The target is the ATP-binding protein of an ABC transporter from Actinomycetes, the part of such a machine that uses ATP to power transport across a membrane. The sequence may be one domain of a longer protein.

Target sequence: MVALRDASLELGRGETLALVGPSGAGKSTLLSLIGLLDSASSGEHVFMGHDVRRMAPSQQTALRRTAIGFVFQAFHLVPHLTARQNVELGLRARGMGKLVAAERAERALSRVGLHHRSDAYPSTLSGGEQQRVAIARATAVRPALLLCDEPTGNLDSRNSASVLALLTEERTPEGAMIIVTHDPDVAASCSRVITVSDGCTIERIR

The binder is a nanobody, a single antibody domain that usually grips its target with three variable loops, CDR1, CDR2 and CDR3.

Starting binder sequence: QVQLVESGGGLVQVGGSLRLSCVVSGSIFSKNYIGWYRQAPGKRREMVADIFPSGSTEYAGSVKGRFTISRDNAKKTSYLQMNNVKPEDTGVYYCRLADSNIYWGQGTQVTVSS

Residues are numbered sequentially along each chain as shown, not by an antibody scheme. Every pose and every judgement of binding below comes from a structure prediction model's assessment of the interface; nothing is measured.

The site on the target is rich in charge. One helix presents E103, R107, S110 and R111, and the chain continues through V112 into a loop with G113, H115 and H116. Nearby lie R132 on a helix and R142 in a loop. Another helix supplies L166, T168, E169 and E170, followed by a loop that starts at R171. The site therefore offers a cluster of positive arginines with a smaller negative patch beside it.

In the starting pose, the binder's CDR1 residue Y33 lies against target S110 and R111. From CDR2, F52 rests on R107 and S110, S56 hydrogen-bonds to R107, and E58 forms salt bridges with R107, R111 and R142. From CDR3, R96 pairs with E169 and E170, while I102 covers L166. This starting design is the first reference.

## Step 1: positions 33, 52 and 101

Three replacements are made together: Y to R at position 33 in CDR1, F to S at position 52 in CDR2, and N to T at position 101 in CDR3. The variant ranks far lower, and the reference stays as it is. In the reference, Y33 sits on the target's S110 and R111, F52 covers R107 and S110, and N101 only grazes R158. The model cannot place the variant with confidence, so its new contacts cannot be read. A likely contributor is the positive charge that R33 brings towards the target's own arginines, but the three changes cannot be separated.

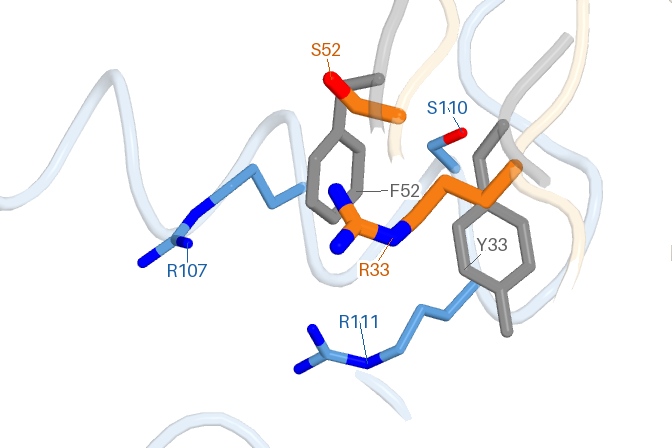
Close-up of Y33R and F52S, with the old side chains in gray, the new ones in orange and target residues R107, S110 and R111 in blue. The close-ups each come from a single predicted structure, whose polar contacts are dashed; the discussion ignores those that don't recur across predictions.

## Step 2: position 58

The single replacement is E to F at position 58, in CDR2. The modelled interface deteriorates severely, and the reference is kept. E58 lies along the target's R107 and forms salt bridges with R107, R111 and R142. With F58, no trustworthy pose remains. Phenylalanine is large enough to cover an arginine but has no negative charge, which is probably what this positive cluster misses.

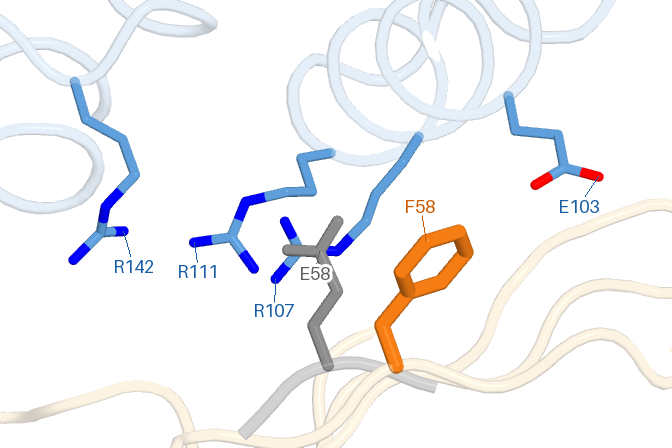
Close-up of E58F with target residues E103, R107, R111 and R142.

## Step 3: position 96

R to M at position 96, in CDR3, is the only replacement. It ranks far below the reference, which is retained. The side chain of R96 hydrogen-bonds to the backbone of the target's R111 and forms salt bridges with E169 and E170. Methionine is uncharged and can do neither, and the model loses confidence in the pose. Losing the positive charge opposite two glutamates is the likeliest reason.

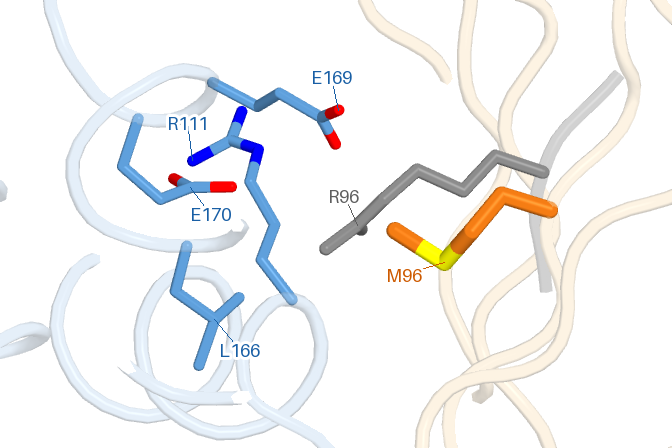
Close-up of R96M with target residues R111, L166, E169 and E170.

## Step 4: position 56

Here S becomes E at position 56, in CDR2. The modelled interface improves greatly, and the E56 design becomes the reference. S56 makes a hydrogen bond to the target's R107; E56 makes a salt bridge with it instead, although it also comes near the like-charged E103. Elsewhere, the binder's P53 now touches H115 and I102 reaches V112, while K31 and D99 lose backbone hydrogen bonds to H115 and R132, and N32 no longer rests on H115. The new charge pairing with R107 plausibly helps, but so much shifts at once that it may not be the whole reason.

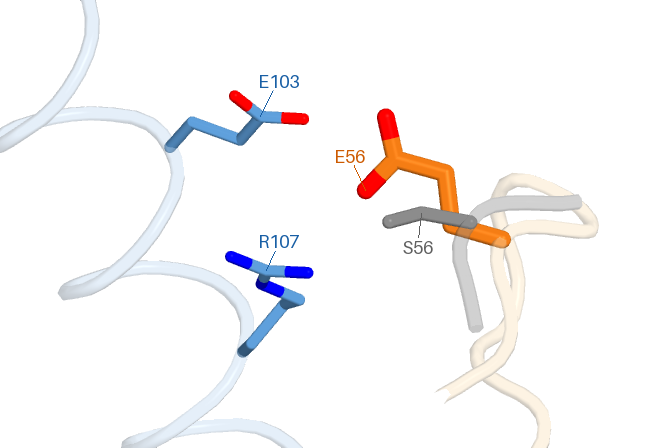
Close-up of S56E with target residues E103 and R107.

## Step 5: positions 52, 56 and 101

The replacements are F to E at position 52 and E to W at position 56, both in CDR2, with N to W at position 101 in CDR3. Together they rank far lower, so the reference does not change. In it, F52 covers the target's R107, E56 pairs with the same arginine, and N101 makes only slight contact with R132. The variant has no dependable pose. One charge is added at 52 and another removed at 56, while a bulky ring enters at 101; the result cannot be assigned to any one of them.

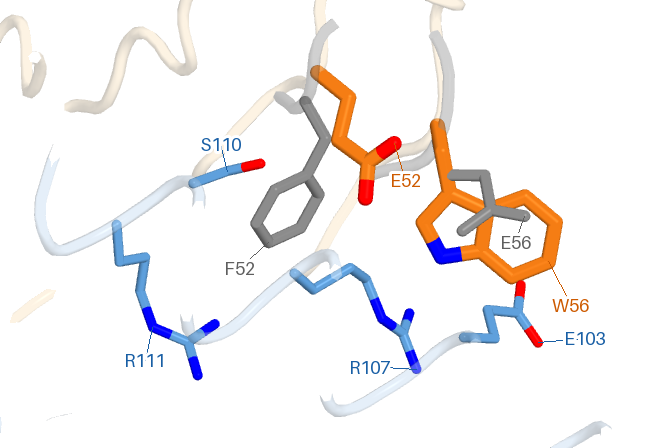
Close-up of F52E and E56W, laid onto the earlier design's pose, with target residues E103, R107, S110 and R111.

## Step 6: position 96

R to Y at position 96, in CDR3, is tested alone. The outcome is a steep drop in rank, and R96 remains in the reference. As before, R96 joins the backbone of the target's R111 to the acidic pair E169 and E170. Tyrosine is polar and could still hydrogen-bond, but it carries no positive charge, and the model settles on no clear arrangement. As with methionine, the missing charge is the simplest explanation.

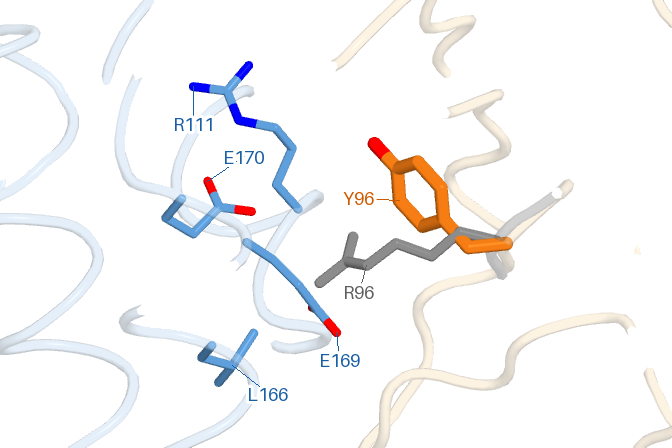
Close-up of R96Y, laid onto the earlier design's pose, with target residues R111, L166, E169 and E170.

## Step 7: positions 33, 56 and 96

Three conservative replacements arrive together: Y to F at position 33 in CDR1, E to D at position 56 in CDR2, and R to K at position 96 in CDR3. Even so, the variant ranks far lower and is set aside. This time the pose can be read, and much of it survives. F33 still lies on the target's S110 and R111, and D56 still pairs with R107. K96 keeps its hydrogen bond to the backbone of R111 and its salt bridge with E170, but loses the one with E169. The binder's E58 no longer rests on R107, though its Y37 gains a hydrogen bond to E170. These modest losses do not fully explain so large a fall.

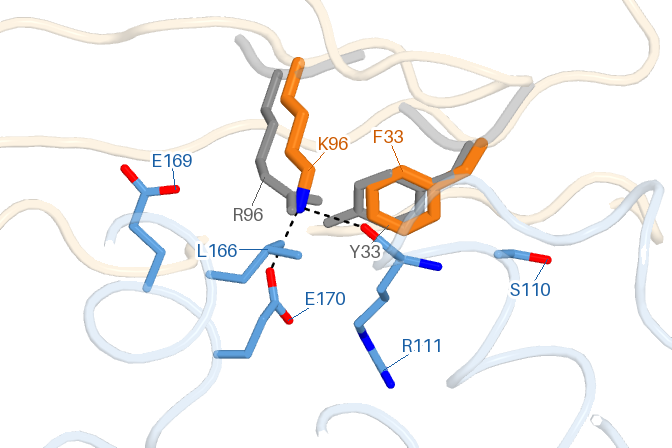
Close-up of Y33F and R96K with target residues S110, R111, L166, E169 and E170.

## Step 8: position 98

A to D at position 98, in CDR3, is the sole replacement. The modelled interface is far worse for it, and A98 stays. This alanine makes only light contact with the target's S110, R111 and G113, yet with D98 the pose is no longer reliable. A negative charge near R111 might be expected to help, so charge does not explain the result. Aspartate's greater size in a close-fitting spot may matter, but the contacts do not settle it.

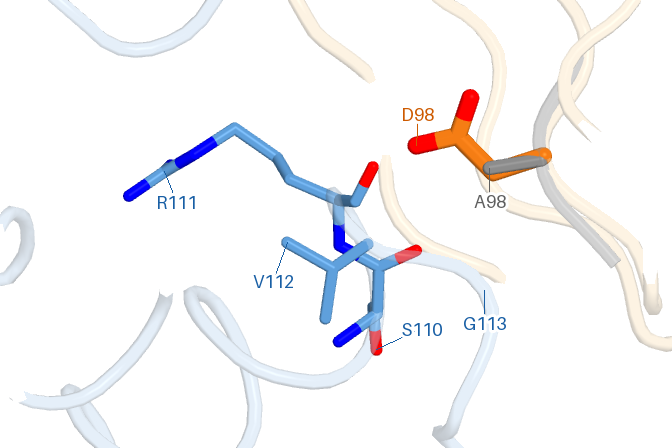
Close-up of A98D, laid onto the earlier design's pose, with target residues S110, R111, V112 and G113.

## Step 9: positions 33, 58 and 100

This step combines Y to W at position 33 in CDR1, E to K at position 58 in CDR2, and S to D at position 100 in CDR3. The set ranks far lower than the reference, which carries on unchanged. There, Y33 lies on the target's S110 and R111, E58 pairs with R107, R111 and R142, and the backbone of S100 hydrogen-bonds to R132. None of this can be traced in the variant, whose pose is uncertain. K58 turns an attraction to three arginines into a repulsion, a probable cause, though the other two changes may contribute.

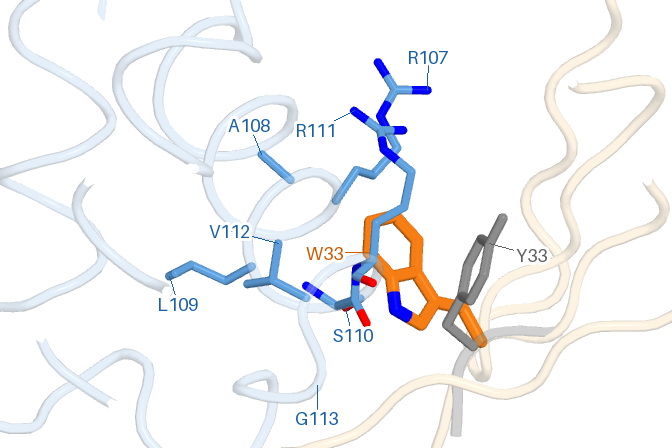
Close-up of Y33W, laid onto the earlier design's pose, with target residues R107 to G113.

## Step 10: positions 33, 52 and 98

Y to I at position 33 in CDR1, F to R at position 52 in CDR2 and A to Y at position 98 in CDR3 are introduced together. A large loss in predicted binding follows, and the reference holds. Y33 and F52 cover the target's S110, R111 and R107 between them, and A98 sits lightly near S110, R111 and G113. The variant's pose is not credible enough to show what replaces these contacts. R52 would bring positive charge towards R107, which is unlikely to help, but no single replacement can be blamed.

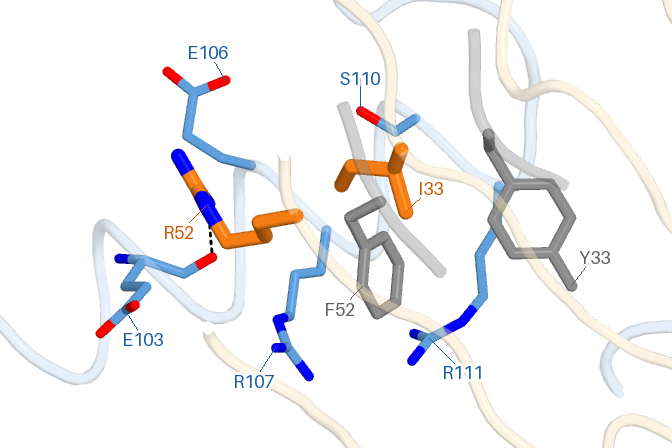
Close-up of Y33I and F52R with target residues E103, E106, R107, S110 and R111.

## Step 11: position 33

Y to K at position 33, in CDR1, is made by itself. It ranks far below the reference, so Y33 is kept. The tyrosine's aromatic ring lies against the target's S110 and R111. Lysine has no ring and brings a positive charge towards R111; the model finds no secure pose for it. Repulsion between like charges is a reasonable inference.

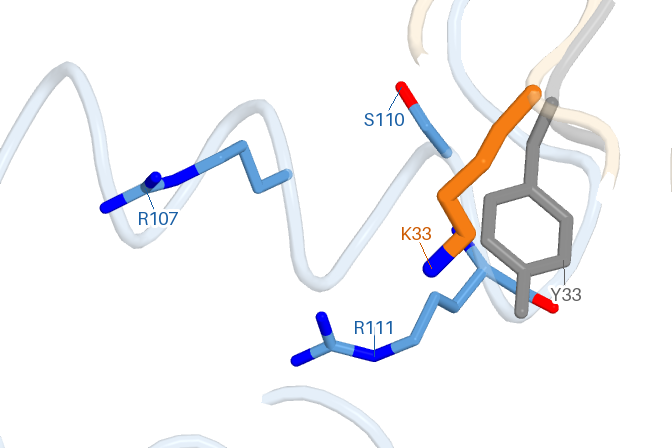
Close-up of Y33K, laid onto the earlier design's pose, with target residues R107, S110 and R111.

## Step 12: position 58

At position 58, in CDR2, E gives way to W. The modelled interface deteriorates badly, and E58 stays in the reference. Tryptophan offers a broad aromatic surface but no charge to pair with the target's R107, R111 and R142, and confidence in the pose is lost. This matches the phenylalanine result: bulk does not appear to stand in for a negative charge here.

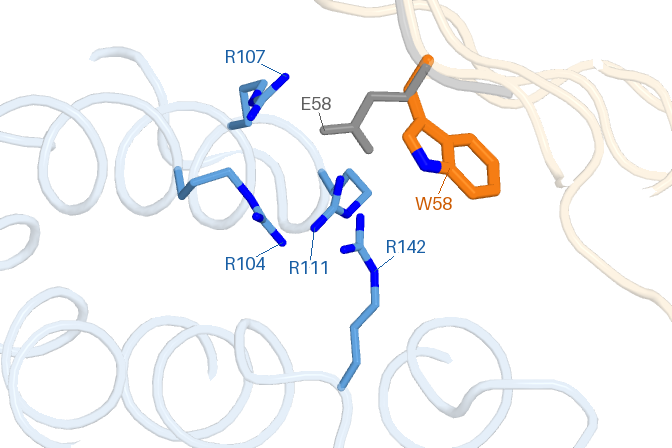
Close-up of E58W, laid onto the earlier design's pose, with target residues R104, R107, R111 and R142.

## Step 13: positions 50, 100 and 101

The replacements are D to E at position 50 in CDR2, with S to G at position 100 and N to G at position 101 in CDR3. The combination ranks higher, and all three carry forward into a new reference. E50 keeps the salt bridge that D50 makes with the target's R111. G100 keeps the backbone hydrogen bond to R132 and adds one between its backbone and that of G113. G101, like N101, makes only slight contact with R132, while the binder's P53 now also touches S110. The additional backbone bond may help, but the gain belongs to the set.

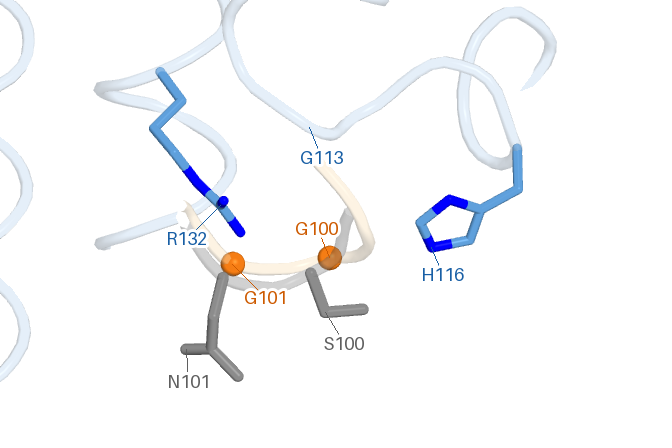
Close-up of S100G and N101G with target residues G113, H116 and R132.

## Step 14: position 100

G to I at position 100, in CDR3, is tried alone. The variant ranks lower, a clear loss though not a collapse, and G100 remains. I100 keeps the backbone hydrogen bond to the target's R132 but loses the backbone pairing with G113. The bulkier side chain probably hinders that close approach.

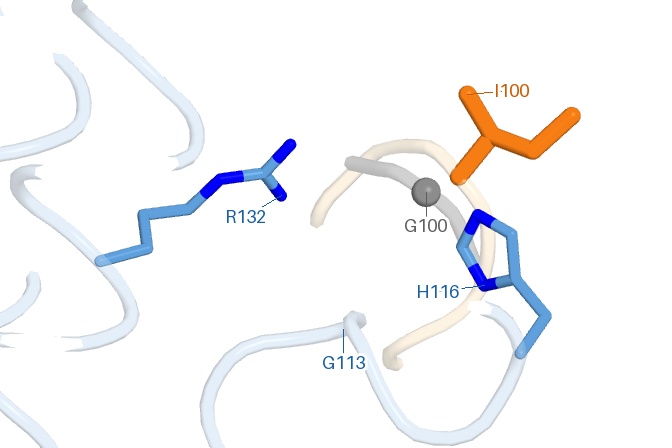
Close-up of G100I with target residues G113, H116 and R132.

## Step 15: position 101

The neighbouring glycine, at position 101 in CDR3, is replaced: G to W. The rank is essentially unchanged, and the reference keeps G101. Where glycine makes only slight contact with the target's R132, tryptophan lies across R132, R158, N159 and S162. The added contact brings no predicted benefit, and the contacts alone do not show why.

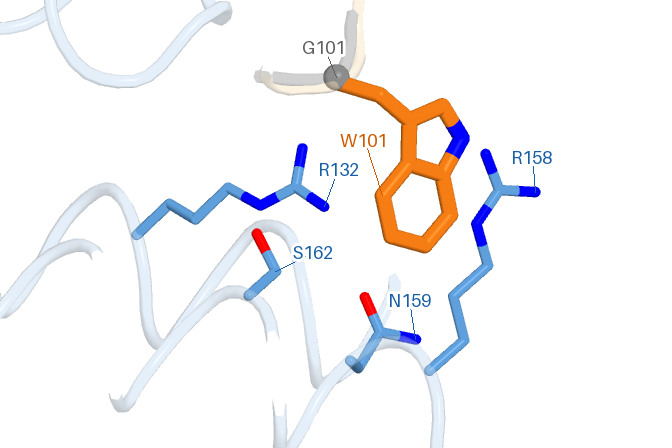
Close-up of G101W with target residues R132, R158, N159 and S162.

## Step 16: positions 33, 58 and 99

Y to W at position 33 in CDR1, E to P at position 58 in CDR2 and D to G at position 99 in CDR3 are combined. The result falls far down the ranking and is not adopted. W33 still lies on the target's S110 and R111, and G99 makes only light contact, as D99 does. P58, however, merely grazes R107 and has lost all three salt bridges. R96 also loses its pairing with E169. The missing charge at 58 is the most visible loss, though the replacements are not tested separately.

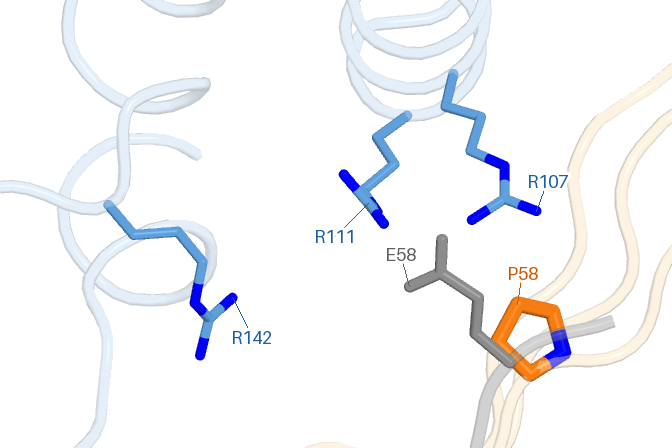
Close-up of E58P with target residues R107, R111 and R142.

## Step 17: position 56

E to S at position 56, in CDR2, restores the starting residue within the current reference. The two versions rank about equally, so E56 is retained. S56 exchanges the salt bridge with the target's R107 for a hydrogen bond, and no longer places a negative charge near E103. These effects may offset each other. The large benefit of glutamate seen earlier therefore seems to depend on the rest of the design.

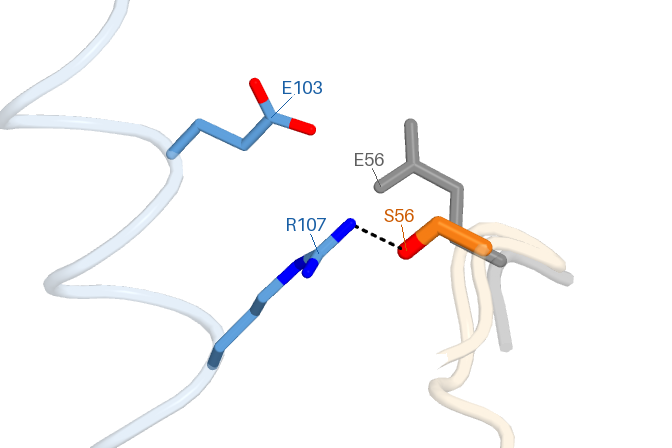
Close-up of E56S with target residues E103 and R107.

## What this target wants from a binder

The best design overall is the reference from step 13, with E50, E56, G100 and G101. It ranks far above the starting design, and confidence in its predicted interface is moderate.

Final binder sequence: QVQLVESGGGLVQVGGSLRLSCVVSGSIFSKNYIGWYRQAPGKRREMVAEIFPSGETEYAGSVKGRFTISRDNAKKTSYLQMNNVKPEDTGVYYCRLADGGIYWGQGTQVTVSS

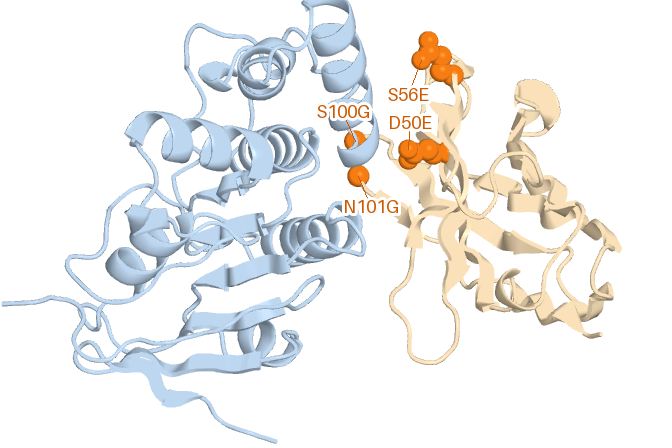
The whole final complex, with the target in pale blue, the binder in pale orange and the side chains that differ from the start as orange spheres.

The predictions favor matching the charges of the site. Position 58 wants a negative side chain facing the target's R107, R111 and R142: F and W each fail there alone, and K and P fail in combinations. Position 96 wants arginine opposite E169 and E170. M and Y fail alone, and K, though positively charged, fails in company.

At position 33 the predictions favor tyrosine against S110 and R111. Lysine fails alone; F, W, I and R appear only within failed sets, so their own effects remain open. F52 is best kept for its cover of R107, but its alternatives, too, were only tested in groups. Position 98 favors small alanine over aspartate.

G100 is favored over isoleucine, which costs a backbone contact with G113. Position 101 tolerates either glycine or tryptophan in the final setting. Position 56 accepts glutamate or serine there, even though glutamate helps greatly in the starting design. E50 keeps a salt bridge with R111, but its separate value is unknown.

The things to avoid are positive charge facing the arginine cluster, the loss of R96 beside the acidic pair, and the assumption that more surface contact means stronger predicted binding.